The target is a TetR family transcriptional regulator C-terminal domain-containing protein from an unclassified Rhodococcus.

Target sequence: MAVFEARRYFEFAAGVFRALIEEGQRSGEIAPDRDPAAMGSLLLNTMMGMQLLARVEEGPDRLHRVIDAAIDSL

Starting nanobody, numbered sequentially along the chain: QVQLVESGGGLVQAGGSLRLACIASGRLLFLMIFAWFRQAPGKEREFVAAINNPVGSTYYGESVKGRFTISRDNAKNTVYLQMNRLKPEDTAVYFCAAQPPLFFGNIRSPFYRFWGQGTQVTVSS

Predicted starting complex, target first:
């Protein structure tokens, strides 16, 4: 797979997460001192890690702990 | 963190319609993926439908595609399942589920983080 194709995918996915953070900041649900670009990249990395963990985990416990931690960071 | 309460279940004749509601409360509801699952006695929980907030994309199980419609009202934090042309095999307890979009590749997976207690739908012949 070409580097440009991978980069465009990651930029798109991070942009989706960034927009969600910005929406939460506009609504007051997410603090304004959160950096939307940085949080978007973090959520992208978390999502990619979750997909790998789901292939090897026999139950939901670790996946749920990661989800809870991600929510708490916001 | 997130609580989900289903309503709208009941008894309905085959060919009829029913509309389920899932009222959500808690933090960060705006970013959640919401889904409906169902479970008939003696069977495994089956994916019914899901709605993804960022783009509003909808997903359906094969057995309900074309008959059921999922929608959401963000102002009321409510997700709906419109069920048309109901069949006796649609009889089940219907569960609302939610999770953030961190597990997007498995939207049909039963490993959602948050679950309601379920509402019974019974379709008579």
């Amino acid at each position: 797979m070409a580097v440009f194709e991978a980069r465009r995918y990651f930029e798109f996915a991070a942009g989706v997460f960034r927009a969600l953070i910005e929406e939460g900041q506009r609504s007051g649900e997410i603090a304004p001192d959160r950096d939307p670009a940085a949080m978007g990249s973090l959520l992208l990395n978390t999502m990619m890690g979750m997909q790998l963990l789901a292939r090897v985990e026999e139950g939901p416990d670790r996946l749920h702990r990661v989800i809870d931690a991600a929510i708490d960071s916001l | 963190q997130v609580q989900l309460v289903e309503s709208g279940g009941g008894l309905v004749q085959a060919g009829g319609s029913l509309r389920l509601a899932c009222i959500a409360s808690g933090r960060l509801l705006f970013l959640m993926i919401f889904a409906w699952f169902r479970q008939a006695p003696g069977k495994e929980r089956e994916f019914v439908a899901a709605i993804n907030n960022p783009v509003g994309s909808t997903y359906y199980g094969e057995s309900v595609k074309g008959r059921f419609t999922i929608s959401r009202d963000n102002a009321k934090n409510t997700v709906y399942l419109q069920m048309n042309r109901l069949k006796p095999e649609d009889t089940a307890v219907y569960f609302c589920a939610a999770q953030p979009p961190l597990f997007f590749g498995n939207i049909r997976s039963p490993f959602y983080r948050f679950w309601g207690q379920g509402t019974q739908v019974t379709v008579s012949s």

All structures and effects on binding described here come from computation, not from measurement.

## Mutant 1: Arg27Ser

Arg27Ser, in the binder's CDR1 loop, ranks far worse than the starting design. Arg27 only grazes target Glu29, Ile71 and Leu74, and serine makes no lasting contact at all. Such light contacts hardly explain so large a loss, though the positive charge may matter near the acidic Glu29. The starting design remains the running best.

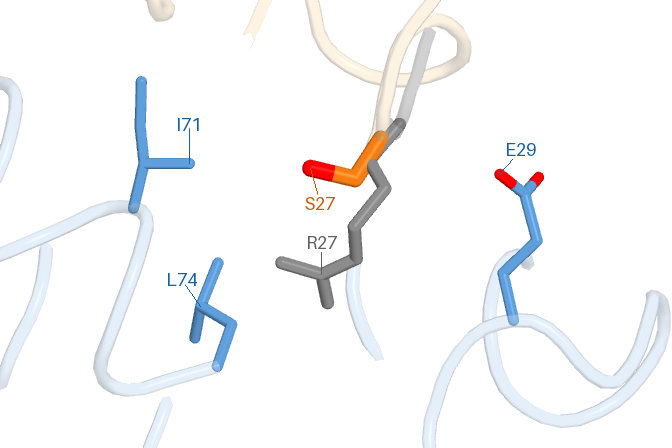
Arg27Ser beside target Glu29, Ile71 and Leu74, with the old side chain in gray, the new one in orange and target residues in blue. Only one of the repeated predictions is pictured each time, with dashes for its possible hydrogen bonds; the text counts only contacts that most of the models share.

## Mutant 2: Arg27Val

With Arg27Val, computed binding goes down sharply. Valine still brushes target Glu29 and Ile71, and binder Leu102 gains a contact with target Met47. A small polar residue and a small hydrophobic one have now both fallen short, which suggests that arginine's reach or charge is what counts.

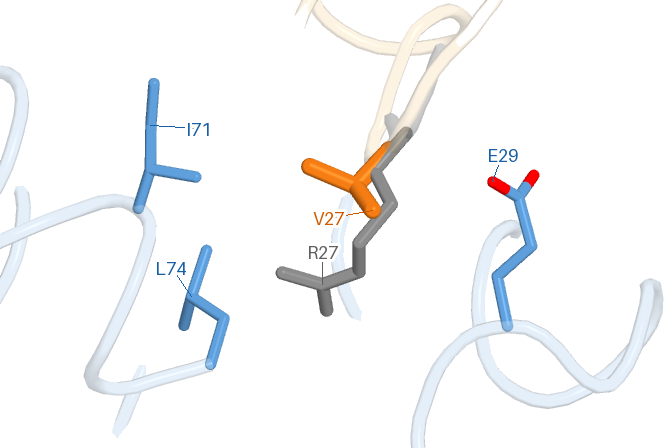
Arg27Val with target Glu29, Ile71 and Leu74.

## Mutant 3: Leu31Tyr

The CDR1 change Leu31Tyr underperforms the running best by a wide margin in silico. Either side chain rests against target Leu20, so the differences lie elsewhere. Binder Phe30 loses target Gly24 and Glu29, and binder Tyr112 loses its backbone hydrogen bond to target His64. The larger ring seems to disturb the fit, at a cost that a new hydrogen bond from binder Arg27 to the backbone of target Ile71 does not repay.

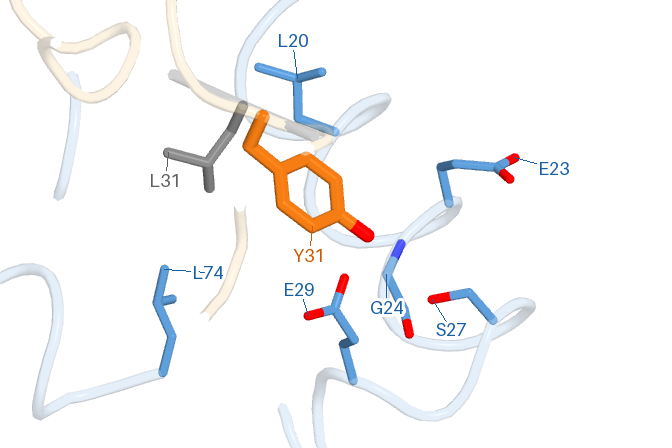
Leu31Tyr among target residues including Leu20, Glu23, Gly24 and Glu29.

## Mutant 4: Arg113Lys

In CDR3, Arg113Lys ranks far worse. Arg113 lies against target His64, Ile67 and Asp68 and forms a salt bridge with Asp68. The lysine mutant cannot be placed reliably on the target, so its contacts are unknown. Since lysine keeps the positive charge, the site may depend on arginine's broad, flat guanidinium group, which can both pack and pair with a carboxylate.

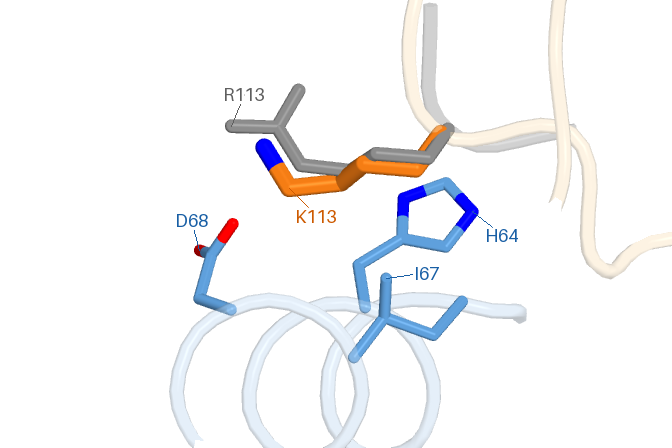
Arg113Lys with target His64, Ile67 and Asp68.

## Mutant 5: Phe30Val

Computed binding goes down with Phe30Val, in CDR1. The phenyl ring spans target Leu20, Glu23 and Gly24 on a helix and Glu29 in the following loop, whereas valine reaches only the glutamates. The backbones of binder Leu29 and Val30 gain hydrogen bonds to target Glu29, and binder Leu31 picks up target Ile30. These gains apparently cannot replace the ring's coverage of the helix.

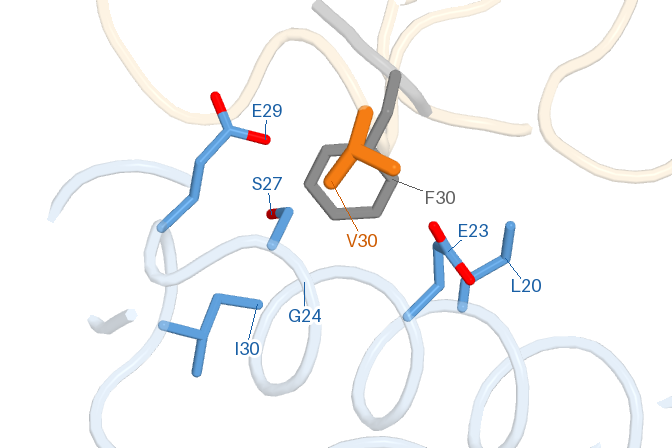
Phe30Val near target Leu20, Glu23, Gly24, Glu29 and Ile30.

## Mutant 6: Leu28Ile

Leu28Ile, also in CDR1, ranks worse than the running best. Leu28 nestles among target Ile30, Ile71 and Leu74 while its backbone hydrogen-bonds to target Glu29. Isoleucine keeps that bond but packs against Leu74 alone, and binder Phe30 trades target Glu23 for Ile30. Leucine and isoleucine are the same size, so the likely problem is shape: isoleucine branches closer to the backbone.

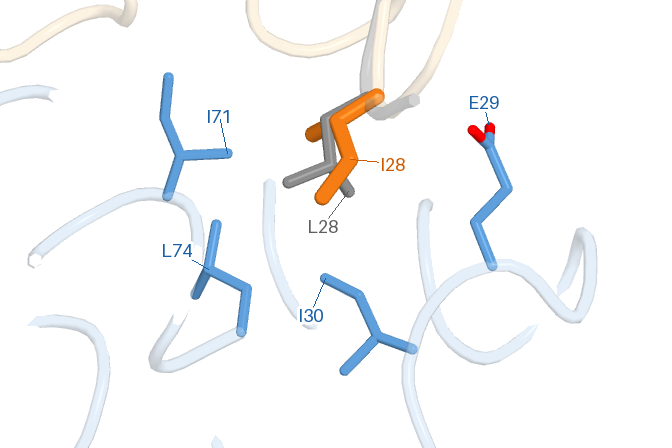
Leu28Ile with target Glu29, Ile30, Ile71 and Leu74.

## Mutant 7: Pro54Phe

The CDR2 change Pro54Phe underperforms in silico. Pro54 has no persistent contact in the running best, while phenylalanine reaches target Val16, Ala19 and Leu20. The added packing does not explain the decline. One possibility is that proline's rigid backbone helps hold the loop in shape.

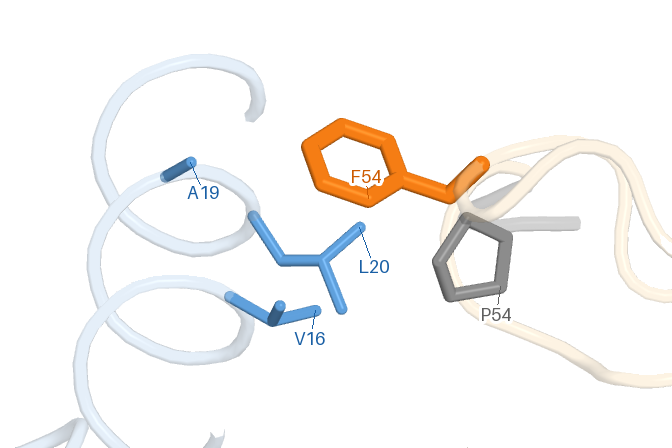
Pro54Phe with target Val16, Ala19 and Leu20.

## Mutant 8: Leu28Trp

Leu28Trp sends computed binding down steeply. Tryptophan keeps target Ile71 and Leu74 and adds Leu43 and Ala70, but gives up Ile30 and the backbone hydrogen bond to Glu29. The binder shifts on the target, its Phe30 leaving target Glu23 and its Arg113 no longer packing against target Asp68. The indole is probably too bulky to fit without displacing the binder.

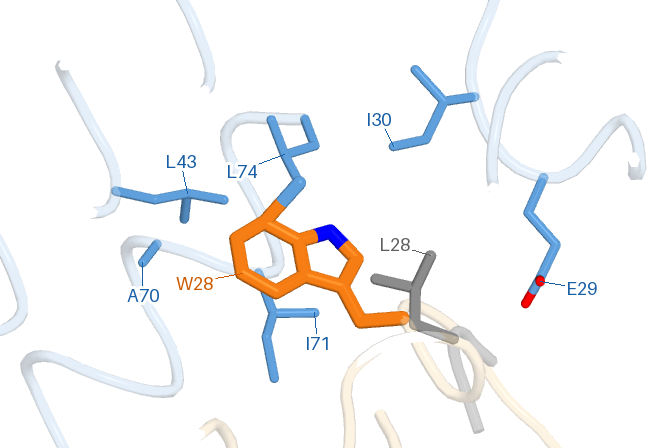
Leu28Trp among target Glu29, Ile30, Leu43, Ala70, Ile71 and Leu74.

## Mutant 9: Phe111Trp

Phe111Trp, in CDR3, outperforms the running best in silico. Phe111 packs only against target Pro60. Tryptophan covers Glu58, Gly59 and Pro60 in that target loop, plus Ala54 and Leu63 on the flanking helices, and it keeps the backbone hydrogen bond to His64. Elsewhere, binder Leu102 gains target Phe17, while binder Arg113 loses its packing against target Asp68.

Unlike the site around binder position 28, this one appears to have spare surface for a larger ring to cover. The mutant becomes the running best, and Trp111 is carried forward.

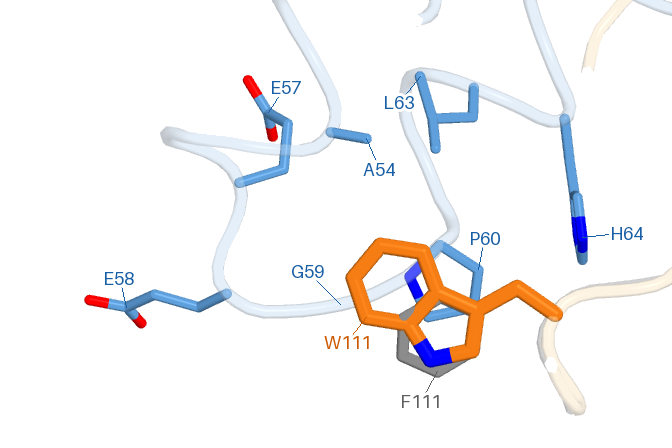
Phe111Trp with target Ala54, Glu57 through Pro60, Leu63 and His64.

## Mutant 10: Phe30Leu

Against the new running best, Phe30Leu ranks worse. Leucine holds on to target Glu23 but loses Leu20, Gly24 and Glu29, although binder Arg27 gains a hydrogen bond to the backbone of target Glu29. Together with the valine result, this suggests that hydrophobicity is not enough and that a flat ring suits this surface.

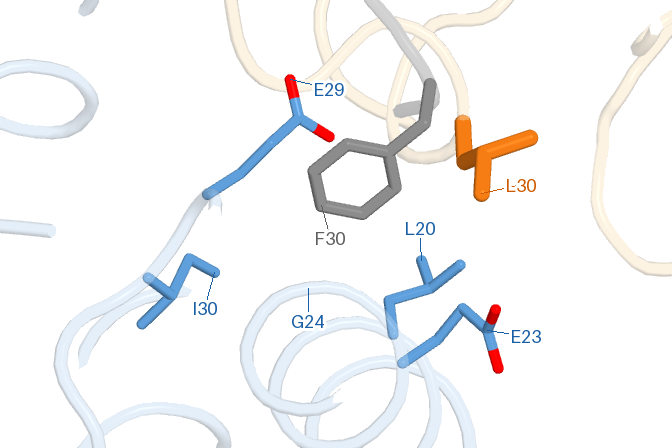
Phe30Leu near target Leu20, Glu23, Gly24, Glu29 and Ile30.

## Mutant 11: Phe104Leu

Computed binding is essentially unchanged by Phe104Leu, in CDR3. Phe104 only skims target Met47 in the running best, and leucine settles against it more firmly. Meanwhile binder Pro101 loses target Phe17, and binder Trp111 loses target Ala54. An aromatic ring seems unnecessary here, but the change brings no advantage and is not kept.

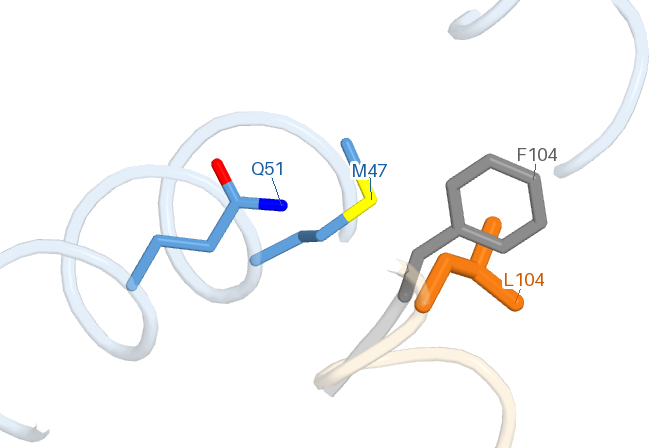
Phe104Leu with target Met47 and Gln51.

## Mutant 12: Leu102Lys

The CDR3 mutant Leu102Lys ranks far worse. Leu102 sits in a largely nonpolar patch formed by target Phe17, Leu43 and Thr46, whereas lysine finds no stable partner. Its neighbor Phe103 leaves target Met50, Ala54 and Leu63 for Ala13, and binder Pro54 and Pro100 pick up target Val16 and Met47, respectively. Burying an unpaired charge is costly, which plausibly drives this rearrangement.

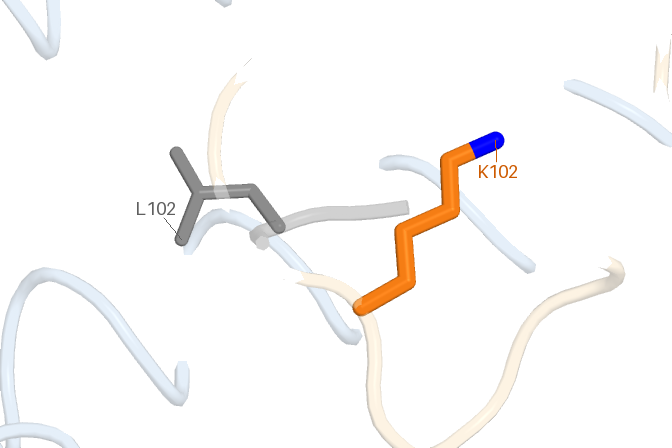
Leu102Lys, with the old binder laid onto the new pose and no target residue near enough to be drawn.

## Mutant 13: Phe104Tyr

Phe104Tyr ranks about level with the running best. Tyrosine turns the glancing contact with target Met47 into proper packing, while binder Pro54 loses a contact with target Leu20. Phenylalanine, leucine and tyrosine all fare alike, so the position looks tolerant of sizeable, mostly nonpolar side chains. Phe104 stays.

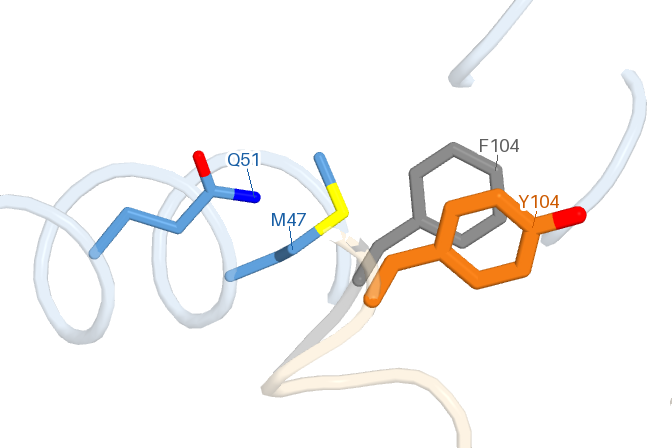
Phe104Tyr with target Met47 and Gln51.

## Mutant 14: Arg27Phe

Back in CDR1, Arg27Phe underperforms heavily in silico. The ring packs against target Glu29 and Ile71, which arginine only grazes, but binder Leu31 loses target Leu20. Bulk therefore serves no better than serine or valine. All three replacements lack a long, positively charged hydrogen-bond donor, which may be what this site near target Glu29 and Asp72 needs.

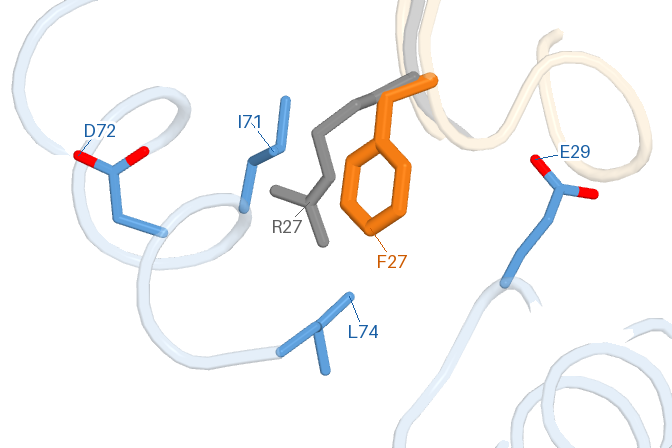
Arg27Phe with target Glu29, Ile71, Asp72 and Leu74.

## Mutant 15: Leu29Ile

With Leu29Ile, in CDR1, computed binding stays about where it was. Binder Leu29 makes only marginal contact with target Glu29, and isoleucine makes none that lasts. Binder Trp111 also loses target Ala54, with little apparent effect. The side chain at binder position 29 probably contributes little to the interface, and the leucine is retained.

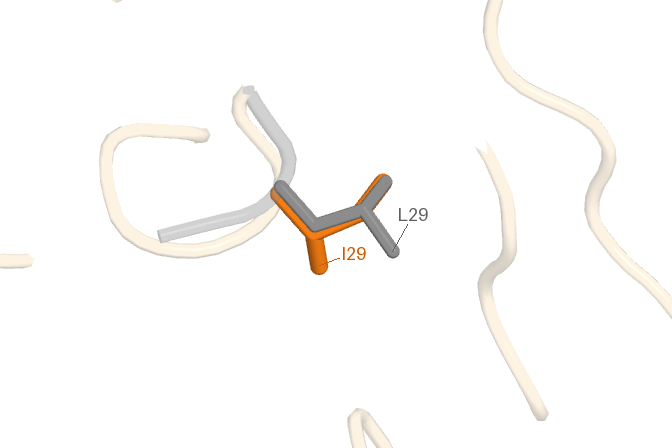
Leu29Ile, with no target residue near enough to be drawn.

## Mutant 16: Leu28Ile

Leu28Ile, now made in the design carrying Trp111, again ranks worse. This time isoleucine keeps target Ile71 and Leu74 but loses Ile30 and the backbone hydrogen bond to Glu29. Binder Phe30 and Trp111 also lose target Glu23 and Ala54, respectively. In every mutant at position 28, the new side chain misses target Ile30, hinting that leucine's shape is suited to reaching it.

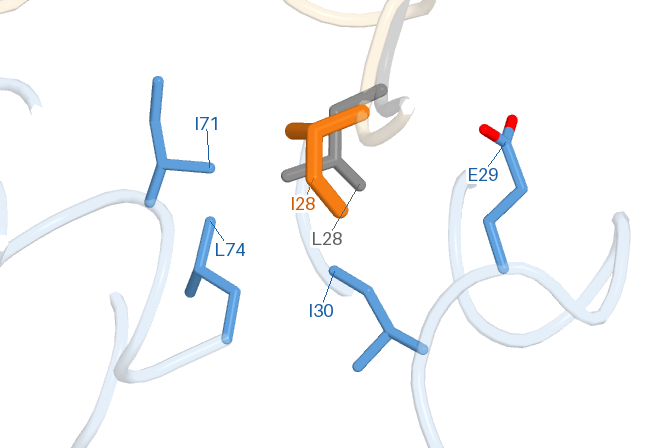
Leu28Ile in the Trp111 design, with target Glu29, Ile30, Ile71 and Leu74.

## Mutant 17: Phe30Tyr

Computed binding goes up with Phe30Tyr. Tyrosine preserves the ring's packing against target Leu20, Glu23, Gly24 and Glu29, and adds hydrogen bonds to the backbone of Leu20 and Gly24. Where valine and leucine give up part of this surface, tyrosine keeps it and supplies a hydroxyl, the likely source of the gain. Tyr30 joins Trp111 in the new running best.

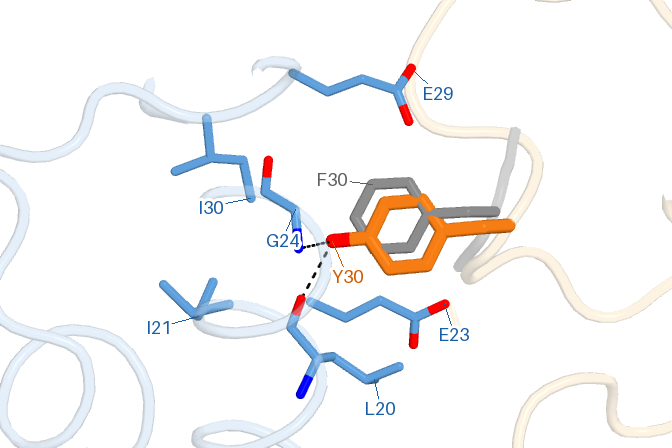
Phe30Tyr among target Leu20, Ile21, Glu23, Gly24, Glu29 and Ile30.

## Mutant 18: Trp111Phe

Trp111Phe, which restores the starting residue while keeping Tyr30, underperforms the running best in silico. Phenylalanine touches target Met50, Ala54 and Leu63, but loses the loop from Glu57 to Pro60 and the backbone hydrogen bond to His64. Binder Arg113 regains its packing against target Asp68, while binder Leu102 and Phe103 lose target Phe17 and Leu63, respectively. The reversal supports the idea that the larger ring helps by covering the loop, and Trp111 stays.

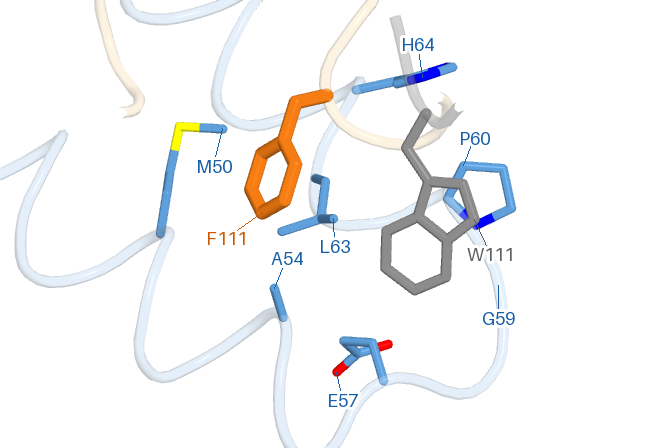
Trp111Phe with target Met50, Ala54, Glu57, Gly59, Pro60, Leu63 and His64.

## The final design

The best design overall is Phe30Tyr/Phe111Trp. It ranks far better than the starting nanobody, and its interface is predicted with confidence.

Final sequence: QVQLVESGGGLVQAGGSLRLACIASGRLLYLMIFAWFRQAPGKEREFVAAINNPVGSTYYGESVKGRFTISRDNAKNTVYLQMNRLKPEDTAVYFCAAQPPLFFGNIRSPWYRFWGQGTQVTVSS

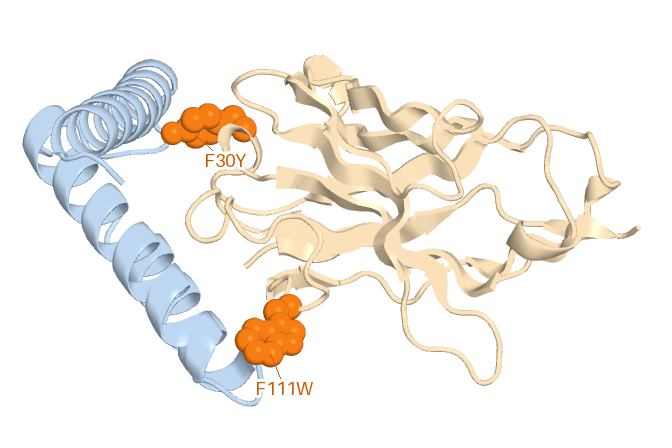
The whole final complex, with the target in pale blue, the binder in pale orange and the changed side chains, Tyr30 and Trp111, as orange spheres.

## What the predictions favor

CDR1 and CDR3 carry most of the modelled interface. In CDR1, the predictions favor arginine at 27, which in the final design hydrogen-bonds to the backbone of target Ile71 and Leu74. They favor leucine at 28, against target Ile30 and Leu74, and leucine over tyrosine at 31, against target Leu20. Binder position 30 does best with tyrosine, which combines aromatic packing with hydrogen bonds to the target helix.

In CDR3, they favor a nonpolar Leu102 against target Phe17, Leu43, Thr46 and Met50, a broad Trp111 across the target loop around Pro60, and Arg113 paired with target Asp68. Binder Pro100, Pro101, Phe103 and Phe114 add hydrophobic packing, and the backbone of Tyr112 hydrogen-bonds to target His64, though no alternatives are tested at these positions. Binder positions 29 and 104 tolerate the conservative changes tried.

The predictions argue against replacing Arg27 or Arg113, placing a charge at 102, forcing large rings into 28 or 31, shrinking the side chains at 30 or 111, and swapping Pro54 for phenylalanine. Neither chemical similarity nor extra contact guarantees a better rank. Both computed gains come from enlarging an aromatic residue already at the interface while keeping the contacts that residue had.